Side-chain changes in a minibinder against a GntR-family regulator

The target was a GntR-family transcriptional regulator from Actinomycetes, possibly a single domain of it.

Target sequence: MSLAIRIRDEDPTPPYEQLRAQIATAIVTGQLATGTRIPPVRQLARDLGVATGTVARAYKELEQAGLVSTGRGAGTRVTGTASTTSPDPLDALAEDFVARARALGSPDEAIREAVTSQLT

Starting binder sequence: SNENKELIEEALIYIREKFPKAEPKPGDEGYEEYYSDEAIVQNYGEALDVLIIHGYDYTEENEKEIDEIIKSPEKQYEKQIEFLERLLKEQ

Folding the sequences together gives this model.
Amino acid sequence: MSLAIRIRDEDPTPPYEQLRAQIATAIVTGQLATGTRIPPVRQLARDLGVATGTVARAYKELEQAGLVSTGRGAGTRVTGTASTTSPDPLDALAEDFVARARALGSPDEAIREAVTSQLT
Amino acid sequence: SNENKELIEEALIYIREKFPKAEPKPGDEGYEEYYSDEAIVQNYGEALDVLIIHGYDYTEENEKEIDEIIKSPEKQYEKQIEFLERLLKEQ
């Protein structure tokens, strides 16, 4: 098992998003199998030299995306799989973004324009 | 709040089910491994994760108490239970 997480201070992406994205990619690519236990928040924060709130936020977002689950006497475990998520990490991100945008009431054309404006 | 109360009760269930009722004594097989810093941080950390991941906001005093419990290997199980039970009463 080799989950290599790297938090880069020079990256404008916040540390919690860097962490979330790397774990999410490891899950959707199969590096972390379904049922694998990921480290407790305090242990991972200690190992990475980041605040516990950084790791807790990343884990919460992963749980909201259906990629991990915490509790029920099992710690935090991978619950997403290729059969329950897109095999392409980009597709998984797009699915999540669209679902959340629709929940906010955004019409599809506004969603397209929002994405397009970020690319230019 | 009622959500905090449920989270703390879930953490208590985890602690009670995870740790044996008869903790190893000094000299018992596996005692040093059971009370290693890694084991304490992992096992207690998993119970605490139920709270912090789901939005429980630990106070600065709570964080200090958590650290004190982690550093104090004797009666670790009892101290974890007492801490969580006090949080529950404070809800």
């Amino acid at each position: 098992m080799s989950l290599a997480i790297r938090i880069r201070d020079e990256d404008p992406t916040p540390p919690y998003e860097q962490l979330r994205a790397q774990i999410a990619t490891a899950i959707v690519t199969g590096q972390l199998a379904t049922g694998t236990r990921i480290p407790p928040v305090r242990q991972l924060a200690r190992d990475l030299g980041v605040a516990t709130g950084t790791v807790a936020r990343a884990y919460k977002e992963l749980e909201q995306a259906g990629l991990v689950s915490t509790g029920r006497g099992a710690g935090t475990r991978v619950t997403g799989t290729a059969s329950t998520t897109s095999p392409d990490p980009l597709d998984a991100l797009a699915e999540d973004f669209v679902a959340r945008a629709r929940a906010l009431g955004s019409p599809d054309e506004a969603i397209r324009e929002a994405v397009t404006s970020q690319l230019t | 709040s009622n959500e905090n109360k449920e989270l703390i009760e879930e953490a208590l269930i985890y602690i009670r089910e995870k740790f044996p009722k008869a903790e190893p004594k000094p000299g018992d097989e596996g005692y040093e491994e059971y009370y290693s810093d890694e084991a304490i941080v992992q096992n207690y950390g998993e119970a605490l994760d139920v709270l912090i991941i789901h939005g429980y906001d630990y106070t600065e005093e709570n964080e200090k108490e958590i650290d004190e419990i982690i550093k104090s290997p004797e009666k670790q199980y009892e101290k974890q239970i007492e801490f969580l039970e006090r949080l529950l009463k404070e809800q």

All structures and effects on binding described here were computed rather than measured.

(1) The first design changed the binder at four positions: Gln42Met, Asp49Leu, His54Gln and Glu63Gln. Gln42 and Asp49 had rested on target Pro40, with Asp49 also touching target Val41 and hydrogen-bonding to its backbone. His54 had touched target Thr70 and hydrogen-bonded to target Glu63, while the binder's own Glu63 had formed a salt bridge with target Arg42. Predicted affinity was far lower, and no reliable complex emerged. Disturbing several polar contacts at once was the likely cause. The starting sequence remained the working design.

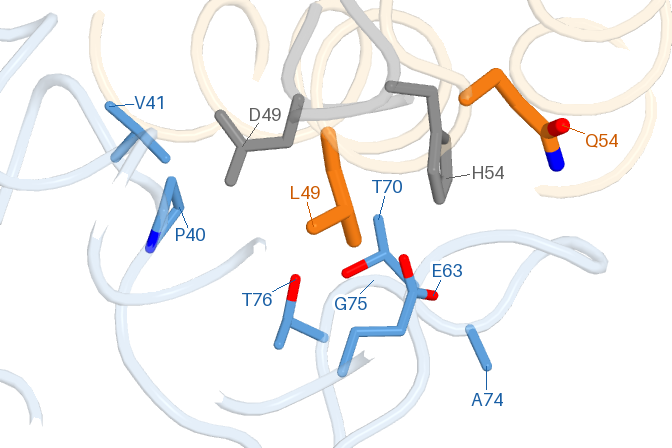
Asp49Leu and His54Gln overlaid on the starting pose near target Pro40, Val41, Glu63 and Thr70, with old side chains gray, new ones orange and target residues blue. In every panel, a dashed line is a polar contact in that particular model; the text follows the consensus of the predictions, so the two can differ.

(2) Leu48Asp and Asp49Ile replaced a leucine that grazed target Arg42 and the aspartate bonded to the backbone of target Val41. Computed binding went down sharply, leaving the binder's placement uncertain. An isoleucine side chain cannot hydrogen-bond, and a carboxylate one position earlier on the helix probably pointed the wrong way to substitute.

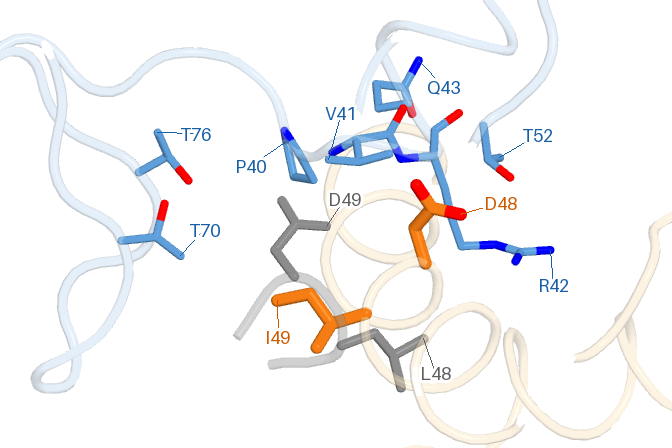
Asp49Ile and Leu48Asp overlaid on the earlier pose, beside target Pro40, Val41 and Arg42.

(3) Glu46Asp and Ile53Ala shortened two side chains. Glu46 had touched target Gly75 and paired with target Arg37, and Ile53 had sat against target Val41, Tyr59, Lys60 and Thr70. By the model, this design was much less likely to bind. It had no dependable pose, plausibly because alanine left that largely nonpolar patch uncovered, although the changes were not separated.

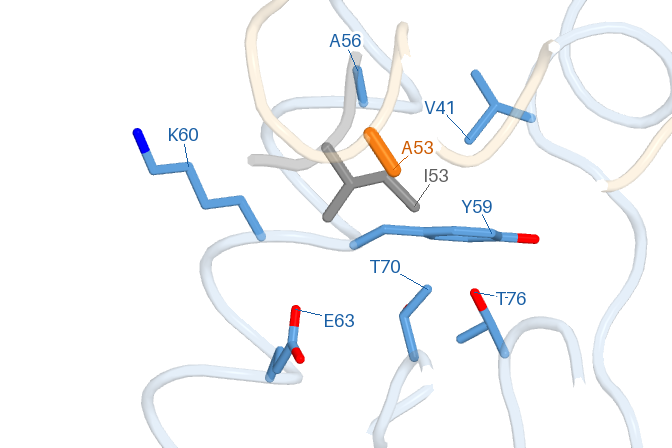
Ile53Ala among target Val41, Tyr59, Lys60 and Thr70.

(4) Asp49Thr and Ile53Tyr altered two residues, a helical turn apart, that both contacted target Val41. The modelled interaction became far weaker, with no trustworthy arrangement of the chains. Threonine may have failed to reproduce the aspartate's hydrogen bond, or tyrosine may have been too large for the isoleucine's place.

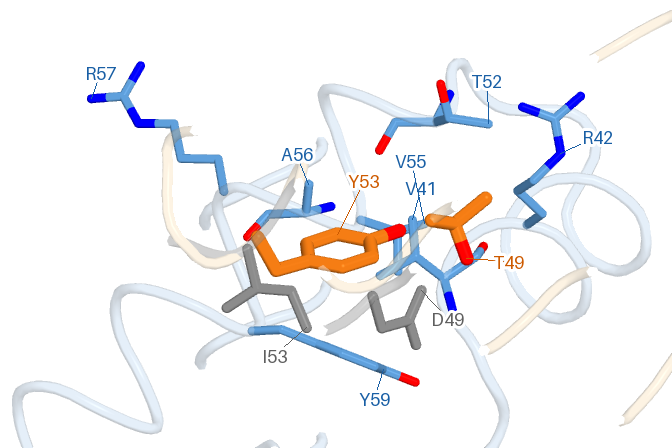
Ile53Tyr and Asp49Thr superimposed on the earlier pose, with target Val41, Ala56 and Tyr59.

(5) Glu46Asp was next paired with Val50Ile. Glu46 had formed a salt bridge with target Arg37, and Val50 had only brushed target Thr70 and Gly71. Predicted affinity was higher, and this became the working design. Asp46 kept the salt bridge and the contact with target Gly75, while Ile50 settled against target Gly71. Glycine leaves the backbone exposed, so the extra methyl group may have closed a small gap. The result also pointed to Ile53Ala as the main liability in design 3.

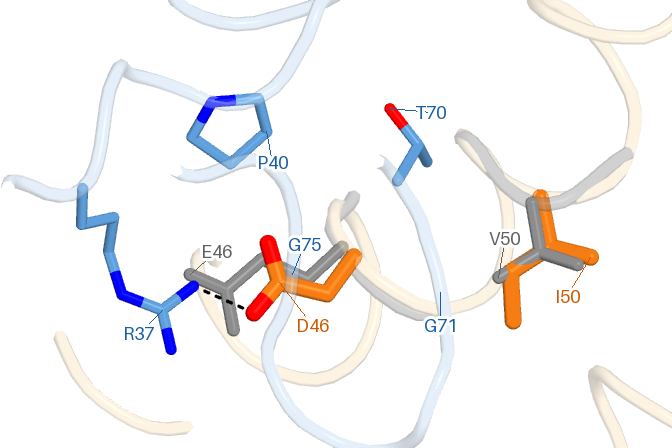
Glu46Asp and Val50Ile facing target Arg37, Gly71 and Gly75.

(6) Gln42Glu and Gly45Met changed a glutamine that now lay against target Arg37 and a glycine that scarcely reached target Pro40. Computed binding went up, and both changes were carried forward. Glu42 added a salt bridge to target Arg37, and Met45 extended over target Pro40 and Arg42. The charge pairing, the newly buried surface or both could have supplied the gain.

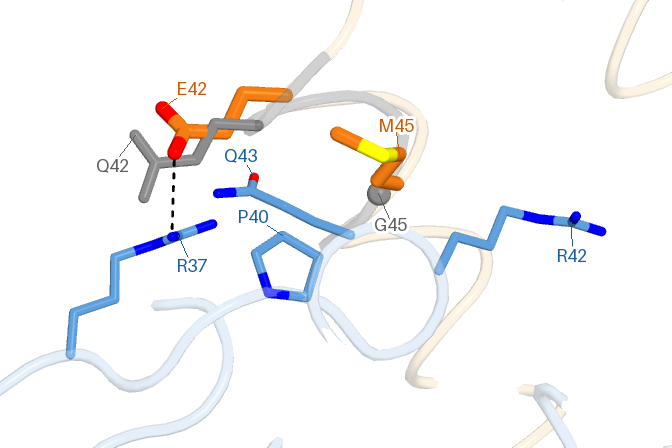
Gln42Glu and Gly45Met with target Arg37, Pro40, Arg42 and Gln43.

(7) Pro20Glu, Glu23Pro, Asp46Tyr and Gln76Asp came together. Of the old residues, only Asp46 had held steady contacts, with target Arg37 and Gly75. The modelled interaction grew stronger, and all four changes entered the working design. Tyr46 lay across target Arg37, Pro39, Pro40 and Gly75 and hydrogen-bonded to the backbone of target Ile38. Glu42 lost its close packing with target Arg37 but kept the salt bridge. Aromatic rings stack well on prolines, which probably outweighed the charge lost at position 46, though the other three changes could have acted indirectly.

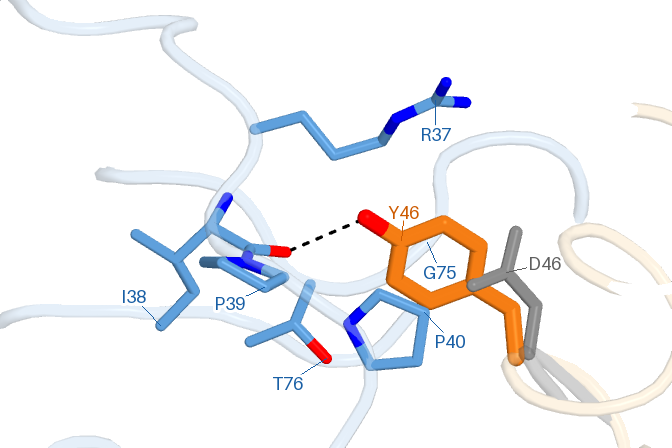
Asp46Tyr beside target Arg37, Ile38, Pro39, Pro40 and Gly75.

(8) Tyr46Trp and Asp49Trp replaced the residues that hydrogen-bonded to the target backbone at Ile38 and Val41. Predicted affinity fell steeply, and the model could not place the binder with confidence. Two bulky indoles probably crowded target Pro40 while sacrificing those bonds.

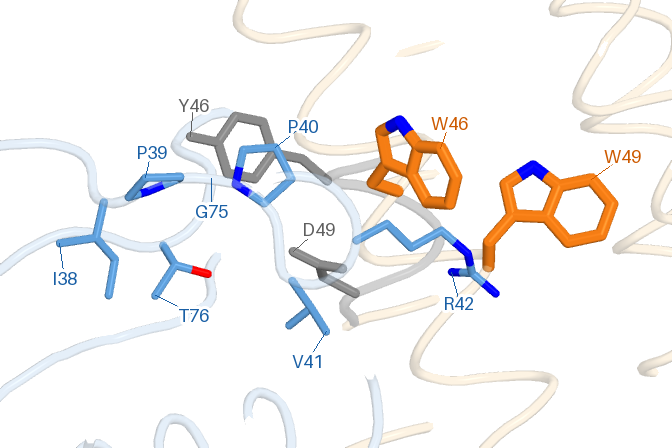
Tyr46Trp and Asp49Trp overlaid on the earlier pose, near target Ile38, Pro40 and Val41.

(9) Met45Phe and Ile66Trp put aromatic rings where methionine had touched target Pro40 and Gln43, and isoleucine target Arg42. This design was far less likely to bind, by the model. Phe45 retained only target Pro40, and Trp66 still met target Arg42. Elsewhere, Tyr14 gained a hydrogen bond to the backbone of target Gly73, and binder Val41 and Ile50 reached target Pro40 and Thr70, respectively. However, Ile52 left target Ala56, and His54 no longer packed against target Glu63 and Thr70. The rigid rings may have shifted the binder into a poorer fit.

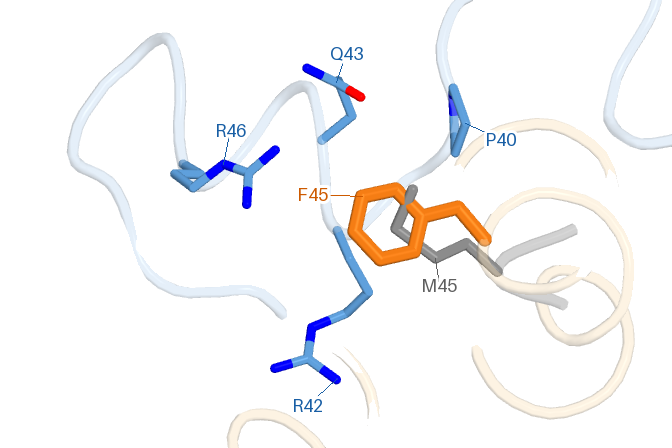
Met45Phe with target Pro40, Arg42, Gln43 and Arg46.

(10) This design combined Glu42Asn, Tyr46Asp, Asp49Asn and Ile52Asp. The old residues had engaged, in order, the target's Arg37, its loop around Pro39, its Val41 backbone and its Ala56. Computed binding dropped a long way. Asn42 merely grazed target Gln43, Asp46 traded the tyrosine's broad contact for a salt bridge to target Arg37, and His54 again lost its packing. Asn49 kept the backbone bond and added a hydrogen bond to target Thr76, while Asp52 touched target Val41 and paired with target Arg42. The new polar contacts apparently could not repay the lost packing, perhaps because such groups must shed water to pair.

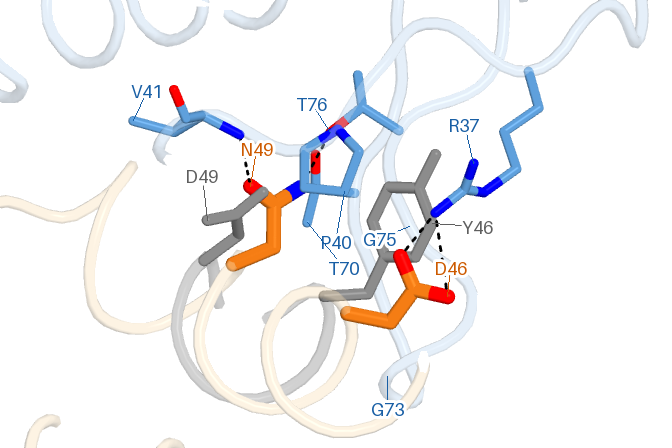
Tyr46Asp and Asp49Asn near target Arg37, Pro40, Val41 and Thr76.

(11) Lys18His and Ile53Trp changed a lysine hydrogen-bonded to the backbone of target Gly73 and the isoleucine seated by target Val41 and Tyr59. The modelled interaction weakened greatly, and no convincing complex was found. Like tyrosine earlier, tryptophan may have been too bulky at position 53, though losing the lysine could also have mattered.

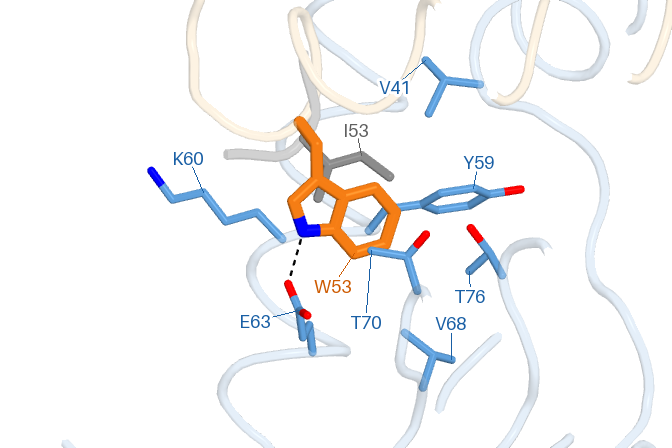
Ile53Trp among target Val41, Tyr59, Lys60 and Thr70.

(12) Tyr58Gln and Glu63Trp both involved target Arg42, which Tyr58 had skimmed and binder Glu63 had held in a salt bridge. Predicted affinity was much lower, and the binding geometry was unresolved. Removing the arginine's charge partner was a plausible cause.

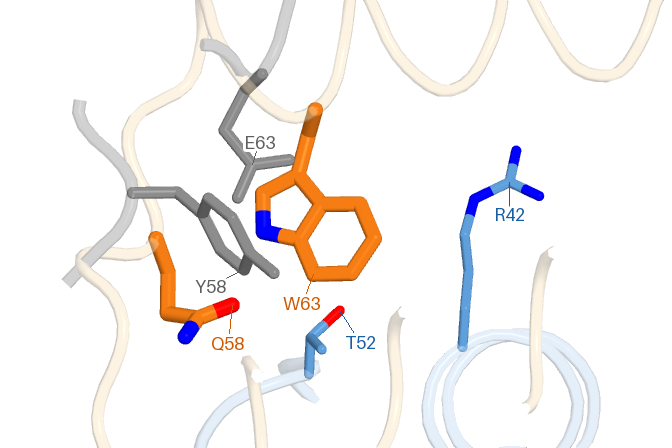
Glu63Trp and Tyr58Gln with target Arg42 and Thr52.

(13) Ile13Val, Lys18Met, Met45Val and Glu63Asp were made together. On the target, Ile13 had contacted Arg72, Lys18 the Gly73 backbone, Met45 both Pro40 and Gln43, and the binder's glutamate Arg42. The model judged binding far less likely and gave no firm pose. The shorter side chains may have fallen short of their partners, and methionine could not donate the lysine's hydrogen bond, but no single change could be blamed.

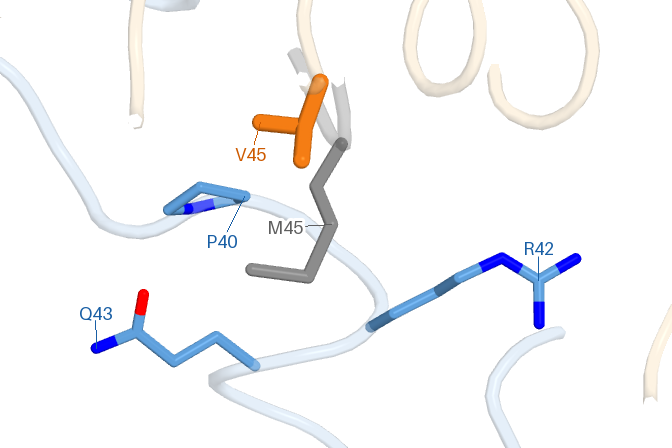
Met45Val beside target Pro40, Arg42 and Gln43.

(14) Tyr14His and Glu63Leu replaced a ring resting on target Gly73 and the glutamate paired with target Arg42. Computed binding went down heavily, and the new contacts could not be assigned reliably. Leucine offers arginine no counter-charge, so the missing salt bridge was again a suspect.

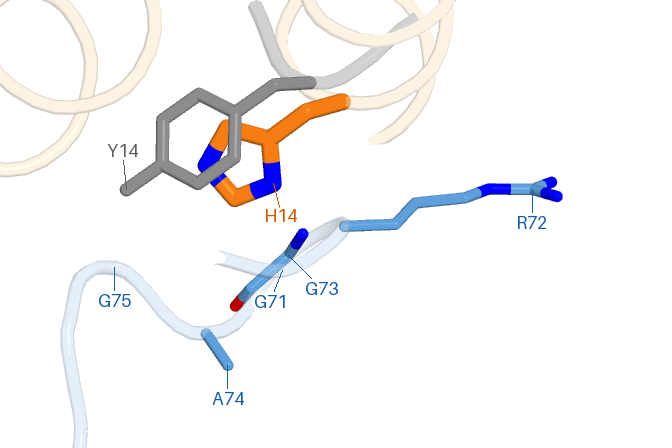
Tyr14His superimposed on the earlier pose, along target Arg72, Gly73 and Ala74.

(15) Ile53Phe and Glu63Ile altered the binder's contacts with the patch around target Tyr59 and with target Arg42. The modelled interaction was far weaker and lacked a well-defined pose. A flat ring in place of a compact branched chain, the loss of charge, or both could have accounted for this.

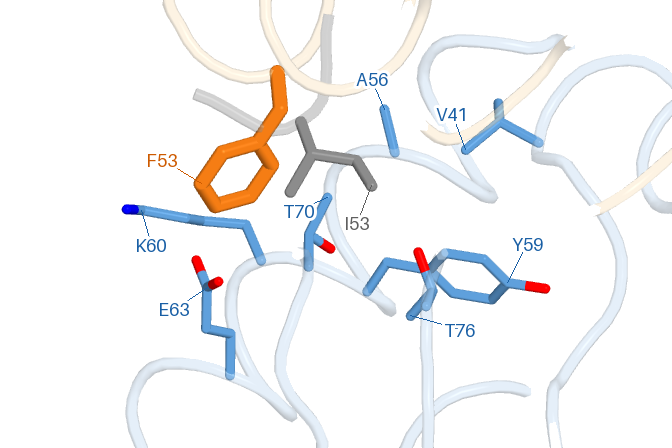
Ile53Phe overlaid on the earlier pose, with target Val41, Tyr59, Lys60 and Thr70.

(16) Ile53Ala and His54Gln changed neighbours that had both touched target Thr70, with Ile53 also covering the patch by target Tyr59 and His54 hydrogen-bonding to target Glu63. Predicted affinity was far lower, with no credible docking. As in design 3, alanine probably left the patch unfilled, while the histidine's share remained unknown.

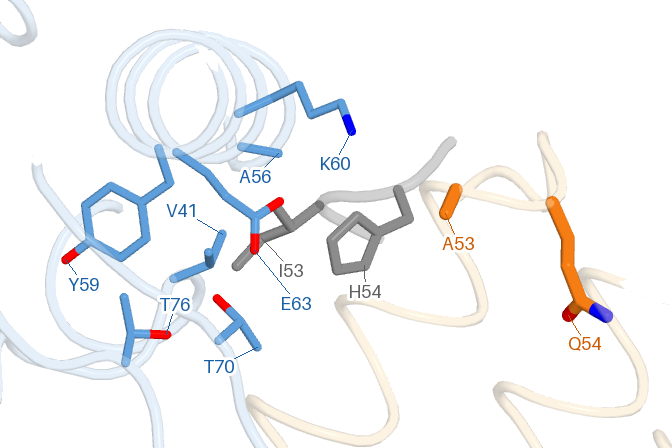
Ile53Ala and His54Gln laid onto the earlier pose, near target Tyr59, Glu63 and Thr70.

(17) Tyr14Leu, Tyr58Phe, Lys64Glu and Gln91Asn were combined. Tyr14 had lain on target Gly73, Tyr58 had grazed target Arg42, and the other two had no lasting contacts. Computed binding was about the same, and the changes were not kept. Leu14 only brushed target Ala74 and Gly75, Phe58 stayed at the edge of target Arg42, and Glu64 and Asn91 made no steady contact. Neither tyrosine therefore seemed essential.

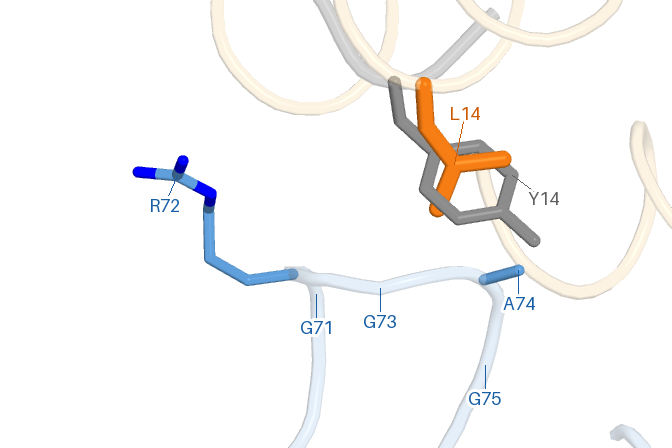
Tyr14Leu beside target Gly73, Ala74 and Gly75.

Design 7 was the best overall, with a confidently modelled interface and a predicted affinity far above that of the start. It carried Pro20Glu, Glu23Pro, Gln42Glu, Gly45Met, Glu46Tyr (by way of aspartate), Val50Ile and Gln76Asp.

Final binder sequence: SNENKELIEEALIYIREKFEKAPPKPGDEGYEEYYSDEAIVENYMYALDILIIHGYDYTEENEKEIDEIIKSPEKDYEKQIEFLERLLKEQ

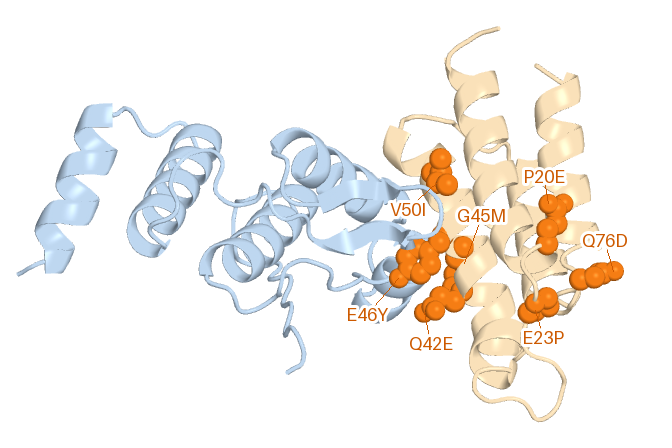
The final complex, with the target pale blue, the binder pale orange and side chains that differ from the start as orange spheres.

The predictions favored a binder whose third helix carried most of the interface. Around target Pro40, they preferred a flexible methionine at position 45, a tyrosine at 46 that both packed and hydrogen-bonded, and an aspartate at 49 to bond with the backbone of target Val41. Further along, they favored compact isoleucines at 50, 52 and 53, against target Gly71, Ala56 and the Tyr59 patch, followed by His54 facing target Glu63. Glutamates at binder positions 42 and 63 complemented target Arg37 and Arg42.

The predictions disfavored designs with alanine or an aromatic ring at position 53, any tested replacement of binder Asp49 or Glu63, or paired bulky rings at 45 and 66 or at 46 and 49. Trading broad packing for extra polar contacts also fared poorly. Because every design carried several changes, these preferences for individual positions remained inferences.